# Side-chain swaps in a nanobody against an ester cyclase

The target is an ester cyclase from an Acidobacteriota bacterium.

Target sequence: MTRELIIQGLAEHQAGFLARSPEALTATHAPNGTFESPAHGLVTGRPAILEVYQYWYKAFPDFSLHWGSAVIEAPRAAVFWKFEGTTTGPFFGEVRPGTPIRMSGAAEYTFGDEGILSVRHIFDFSAVLVSAGVLKIKPA

Starting nanobody, numbered sequentially along the chain: EVQLVESGGGLVQPGRSLTLSCAASGFDVLYYHMGWYRQAPGKQRELVAAILAEATKYADSVKGRFTISRDNAKNSIYLQMNSLRPEDTALYYCAARRPFSTVTYWGQGTQVTVSS

Folding the sequences together gives this model.
Amino acid sequence: MTRELIIQGLAEHQAGFLARSPEALTATHAPNGTFESPAHGLVTGRPAILEVYQYWYKAFPDFSLHWGSAVIEAPRAAVFWKFEGTTTGPFFGEVRPGTPIRMSGAAEYTFGDEGILSVRHIFDFSAVLVSAGVLKIKPA
Amino acid sequence: EVQLVESGGGLVQPGRSLTLSCAASGFDVLYYHMGWYRQAPGKQRELVAAILAEATKYADSVKGRFTISRDNAKNSIYLQMNSLRPEDTALYYCAARRPFSTVTYWGQGTQVTVSS
């Protein structure tokens, strides 16, 4: 897996976010690839990965996820992304609807001949749940 | 192994319709960049229509007349060609490309001839 193919593949993955397409996003993952995040734990295979993207777009139909340049050391890459979305549907509980959510995070990718072999997202999931109204900070 | 088998070509009169089919094996058409290309005698091969997931794209010369579609259960894509013109006469190819790849797989092509 060359640096050039990784750059092209990340662009195809980012185009899936621009199109807000769970299916286009899932197509860039390897058939038996893994997806890991604080929200869903470890998820394996395209059908399960598709469900993750569908869940997020159902909760935040308008969300965007974008990054600048990636840090690439083939066959791996890291991006530092920004998320923006508006609470609309359930998100690990009842949300405060119409609430703008902004967060930053990182993703570590490993690539193979069949696409994204693994991705691991790192972000403050508790902060998102508090902002969305799903989780409350206990009073002191 | 990847295989693409086109069918549905033939001789038709101007203004009529044809449906081309491309049956794929060895991969899932939902997750590949799928497309129809055509090559008329003495011309370069050109994109006619493309599909990835729910996203579609068309050449300007066919917009409003041609429709690409996908049937996941049959692992196939189709090209509905309406209001055919003599200029649509060409050898039509099915093509597939996996994301993260520069390799394009081609079918053998099916001839469409539009003439009186």

All structures and changes in binding described here are computed predictions, with no measurement to confirm them.

## Design 1: L30S

Leu30, in the binder's CDR1, rests against target Glu23. Swapping it for serine is predicted to be deleterious. The variant has no reliable pose, but serine may be too short to keep the contact. The starting nanobody remains the parent, the best design so far and the basis for the next.

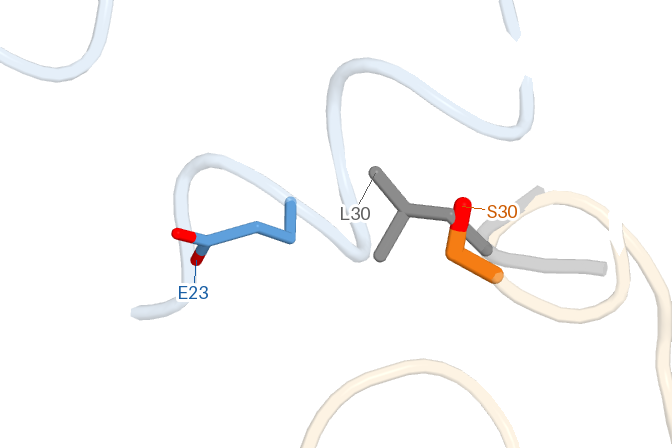
L30S beside target Glu23, with the old side chain gray, the new one orange and the target blue. Dashes in these pictures mark polar contacts in a single prediction; some don't hold up in repeat predictions, and the text doesn't count them.

## Design 2: T102W

Thr102 in the binder's CDR3 touches target Leu5. Tryptophan here is predicted to be beneficial. It keeps Leu5 and also reaches target Gln8, so it probably helps by covering more of the helix. This design becomes the parent.

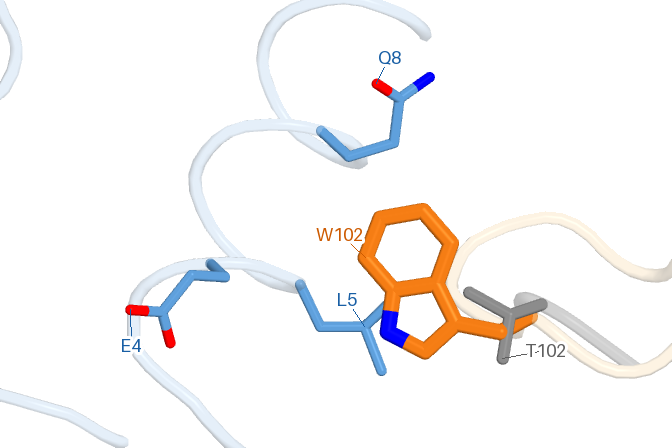
T102W with target Glu4, Leu5 and Gln8.

## Design 3: Y31R and F100L

Binder Tyr31 lies against target Thr26, Ala27 and Arg46. Binder Phe100 contacts target Met1, Gly9, Thr28, Phe111, Gly115 and Ile116, and its backbone hydrogen-bonds to Glu12. The predicted effect of replacing both is strongly negative, and the parent stays. No dependable structure emerges. Lost aromatic packing is a plausible cause, though this design cannot divide the blame.

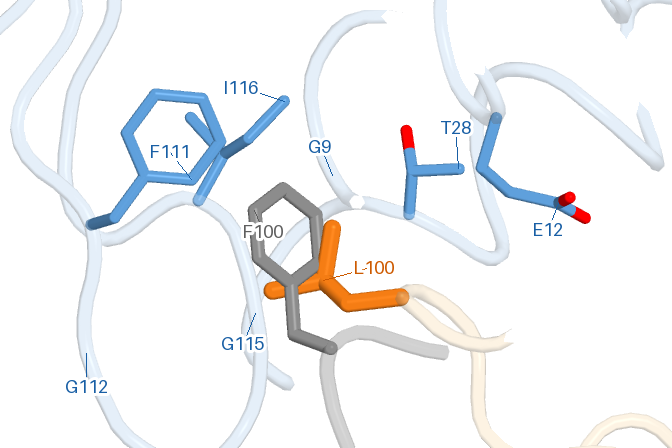
F100L among target Gly9, Glu12, Thr28, Phe111 and Ile116.

## Design 4: L30S and H33G

Two CDR1 side chains shrink: Leu30, which touches target Glu23, and His33, which touches target Glu12. The pair is predicted to be strongly deleterious and is dropped. The new contacts are uncertain, but glycine removes a side chain entirely and may also loosen the loop.

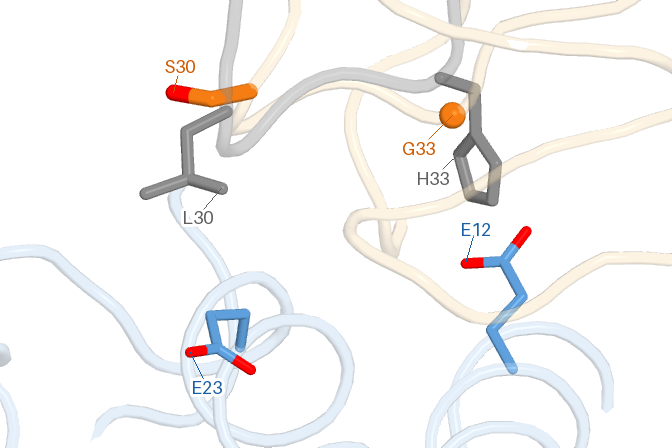
L30S and H33G with target Glu12 and Glu23.

## Design 5: E54R and P99L

In the parent, CDR2's Glu54 grazes target Ser21, while CDR3's Pro99 sits on target Ala27 and Thr28. These swaps have a large negative predicted effect, so neither is kept. The binder cannot be placed reliably. Proline may be needed to shape CDR3, although the charge reversal at position 54 could also be responsible.

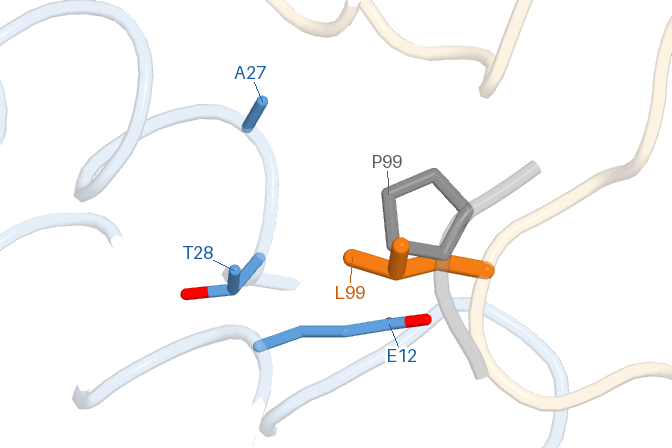
P99L near target Glu12, Ala27 and Thr28.

## Design 6: Y31D

Aspartate replaces the binder tyrosine that meets target Thr26, Ala27 and Arg46. The swap is predicted to be highly deleterious, leaving the parent in place. There is no trustworthy pose, but any attraction to Arg46 seems unable to make up for the ring's broad surface.

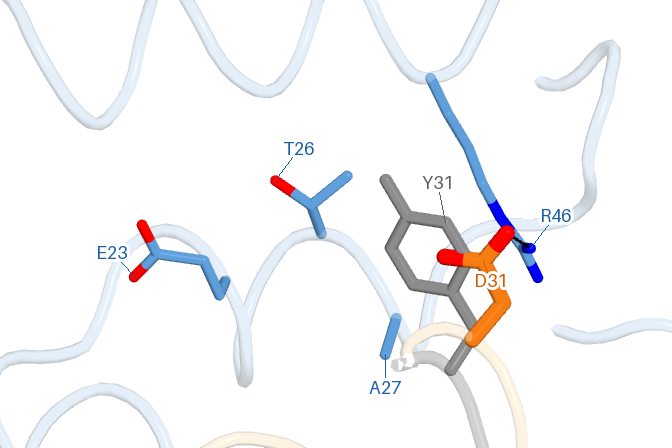
Y31D with target Glu23, Thr26, Ala27 and Arg46.

## Design 7: L30H and S101W

Binder Leu30 contacts target Glu23, and binder Ser101 only brushes target Leu5. With a ring at each position, the predicted effect is strongly negative, and both swaps are discarded. The bound arrangement is unresolved. Tryptophan might crowd CDR3, or histidine might be a poor substitute for leucine's nonpolar surface.

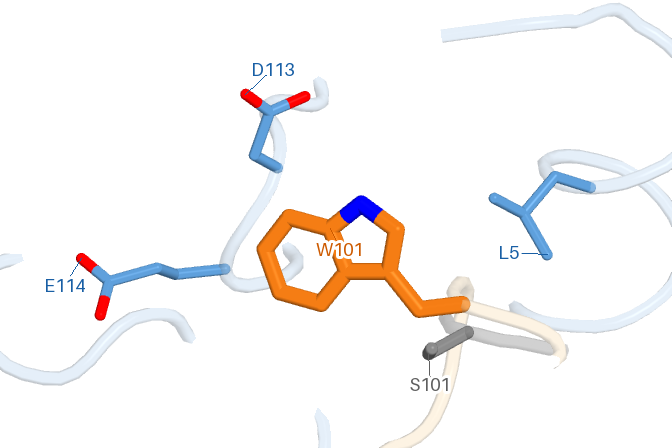
S101W laid onto the parent's pose, near target Leu5, Asp113 and Glu114.

## Design 8: F100Y

This swap adds a hydroxyl to binder Phe100, whose target neighbours include Gly9, Phe111 and Ile116. It is predicted to be strongly deleterious and is not retained. Without a reliable pose the reason is an inference: this largely nonpolar pocket probably lacks the room or a hydrogen-bond partner for the hydroxyl.

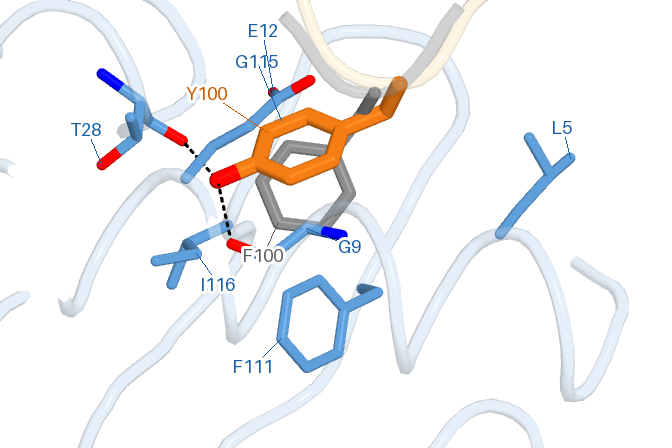
F100Y among target Gly9, Thr28, Phe111, Gly115 and Ile116.

## Design 9: Y31K

Lysine takes the place of binder Tyr31, next to target Thr26, Ala27 and Arg46. The predicted effect is large and negative, so tyrosine stays. Lysine's contacts are unknown, but it offers no flat face for packing, and Arg46 may repel its charge.

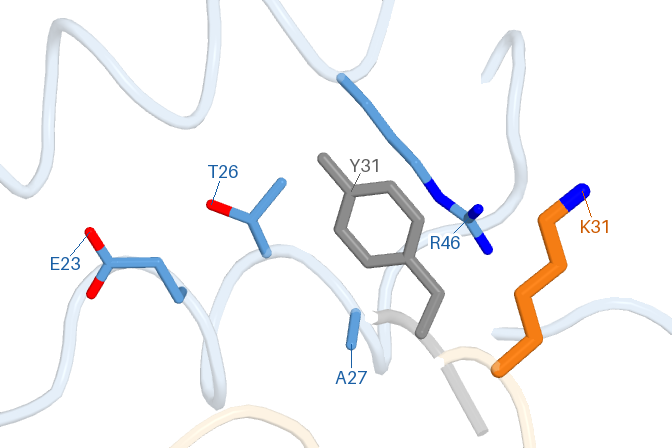
Y31K beside target Glu23, Thr26, Ala27 and Arg46.

## Design 10: Y31R

The arginine swap from Design 3 now comes alone, removing the binder ring that lies on target Thr26, Ala27 and Arg46. It is predicted to be strongly deleterious, yields no dependable pose and is dropped. Since both positive and negative side chains fare badly here, loss of the tyrosine's packing is a simpler explanation than the sign of the charge.

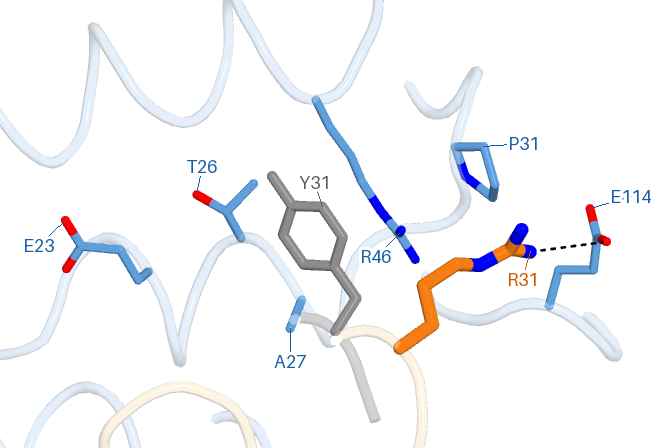
Y31R with target residues including Thr26, Ala27 and Arg46.

## Design 11: L30S with Trp102 present

Binder Leu30, still touching target Glu23, again becomes serine, this time in the parent carrying Trp102. The predicted effect is strongly negative, and leucine is retained. Lost packing may again contribute, but with the pose uncertain, the contacts do not explain why the penalty is larger than in Design 1.

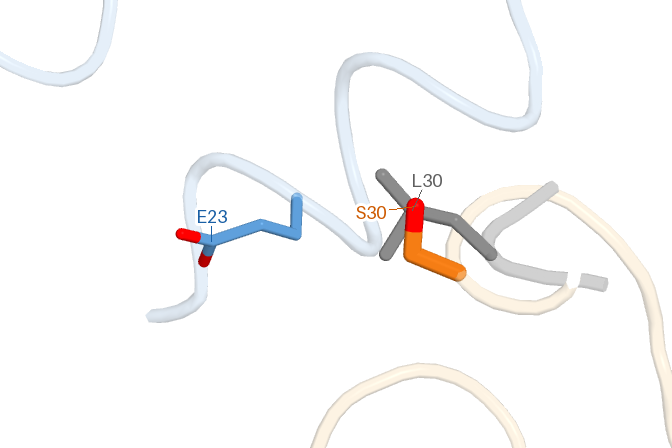
L30S next to target Glu23.

## Design 12: R98F

Arg98 in the binder's CDR3 hydrogen-bonds to the backbone of target Asp113 and leans on Glu114. Phenylalanine here is predicted to be highly deleterious, so the parent is unchanged. Its placement is unclear, but its side chain cannot donate a hydrogen bond, which probably accounts for part of the loss.

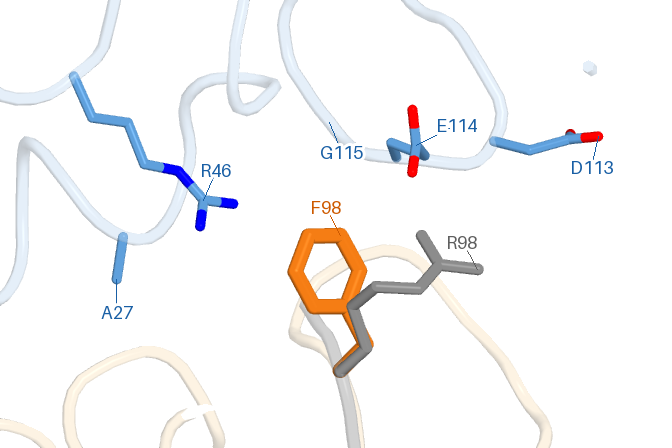
R98F near target Asp113, Glu114 and Gly115.

## Design 13: R98Y

Tyrosine replaces the same binder arginine, beside target Asp113 and Glu114. Again the predicted effect is strongly negative, and arginine stays. No reliable complex results. A hydroxyl on a rigid ring apparently cannot stand in for arginine's flexible, charged donor group.

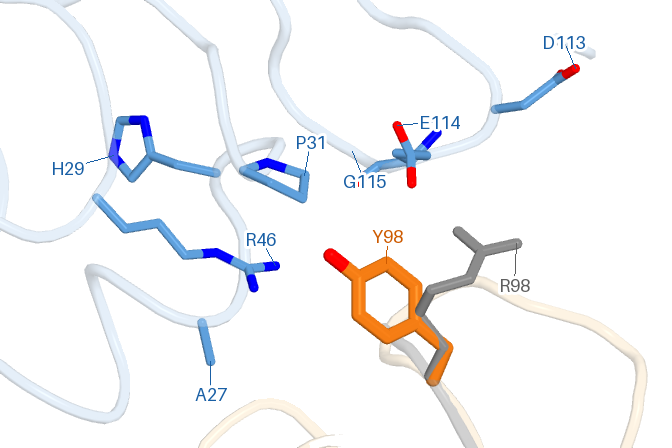
R98Y laid onto the parent's pose, near target Asp113, Glu114 and Gly115.

## Design 14: A55V and W102N

Ala55 in the binder's CDR2 has no lasting contact with the target, while binder Trp102 covers target Leu5 and Gln8. Together the swaps are predicted to be strongly beneficial, and this design becomes the parent.

Val55 now touches target Ala15, and Asn102 keeps Leu5 but gives up Gln8. Elsewhere, binder Leu52 gains target Ala27 and binder Phe100 gains target Ile6. Binder Leu30, Tyr31 and Pro99 lose target Glu23, Thr26 and Ala27, respectively. These scattered changes suggest that the nanobody settles into a better fit, though neither swap can be credited alone.

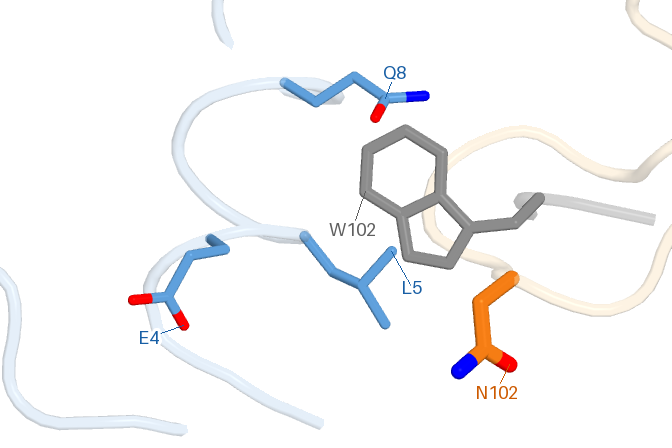
W102N with target Glu4, Leu5 and Gln8.

## Design 15: E54D

In the new parent, binder Glu54 hydrogen-bonds to target Ser21 and lies near the like charge of target Glu23. Shortening it to aspartate is predicted to be beneficial. Asp54 keeps the bond without the close approach to Glu23, which likely eases repulsion. Binder His33 also gains packing and a hydrogen bond with target Glu12. The swap joins the parent.

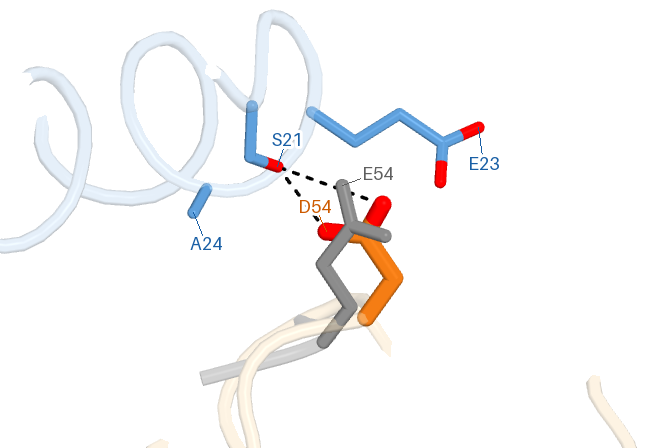
E54D with target Ser21, Glu23 and Ala24.

## Design 16: R98L and P99A

Binder Arg98 bonds to the backbone of target Asp113, and binder Pro99 rests on target Thr28. Changing both has a strongly negative predicted effect, and the parent stands. The pose is uncertain, but the pair may cost CDR3 both a polar anchor and some stiffness.

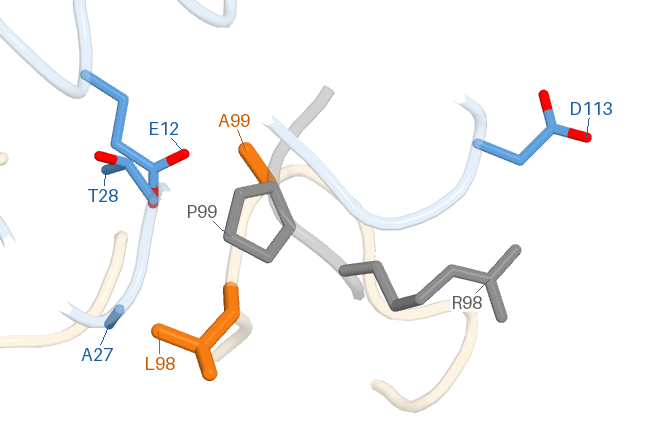
R98L and P99A near target Glu12, Ala27, Thr28 and Asp113.

## Design 17: R98A

Alanine trims away the binder side chain that bonds to the backbone of target Asp113. The swap is predicted to be deleterious and is not kept. Ala98 makes no persistent contact with the target. The penalty is milder than with the aromatic swaps, which hints that misplaced bulk adds to the cost of the lost bond, although the parents differ.

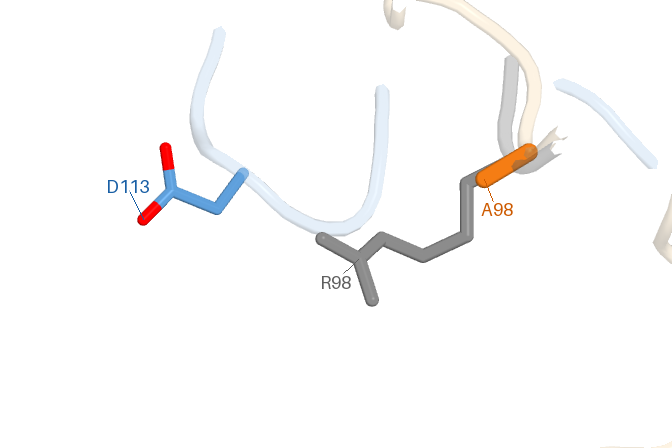
R98A beside target Asp113.

## What this target wants from a binder

The best design overall is Design 15. It differs from the start by E54D, A55V and T102N, a combination predicted to be strongly beneficial, and its interface is modelled with confidence.

Its sequence: EVQLVESGGGLVQPGRSLTLSCAASGFDVLYYHMGWYRQAPGKQRELVAAILADVTKYADSVKGRFTISRDNAKNSIYLQMNSLRPEDTALYYCAARRPFSNVTYWGQGTQVTVSS

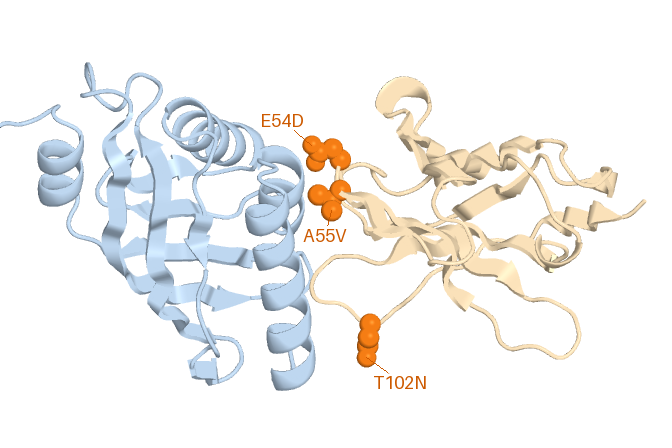
The whole final complex, with the target pale blue, the binder pale orange and the side chains that differ from the start as orange spheres.

The predictions favor a CDR3 built around Phe100, whose nonpolar ring sits among target Met1, Ile6, Gly9, Phe111, Gly115 and Ile116. Binder Arg98 supplies a long hydrogen-bond donor for the backbone of target Asp113. Binder Arg97 forms a salt bridge with target Glu12 and binder Pro99 rests on target Thr28, though no design isolates either role.

In CDR1, the predictions favor tyrosine at position 31, against target Ala27 and Arg46, with binder His33 bonding to target Glu12. Leucine is preferred to serine at position 30, even though its contact is absent from the best design.

In CDR2, a short acid at position 54 suits target Ser21. Binder Leu52, Ala53 and Val55 lay nonpolar side chains along the target helix bearing Ala24 and Ala27, with Val55 modelled against Ala24 in the best design. In CDR3, position 102 appears more tolerant: tryptophan improves on threonine, and asparagine serves when paired with Val55.

The predictions argue against charged replacements for binder Tyr31, a hydroxyl on Phe100, small or aromatic replacements for Arg98, and a longer acid at position 54 that approaches target Glu23.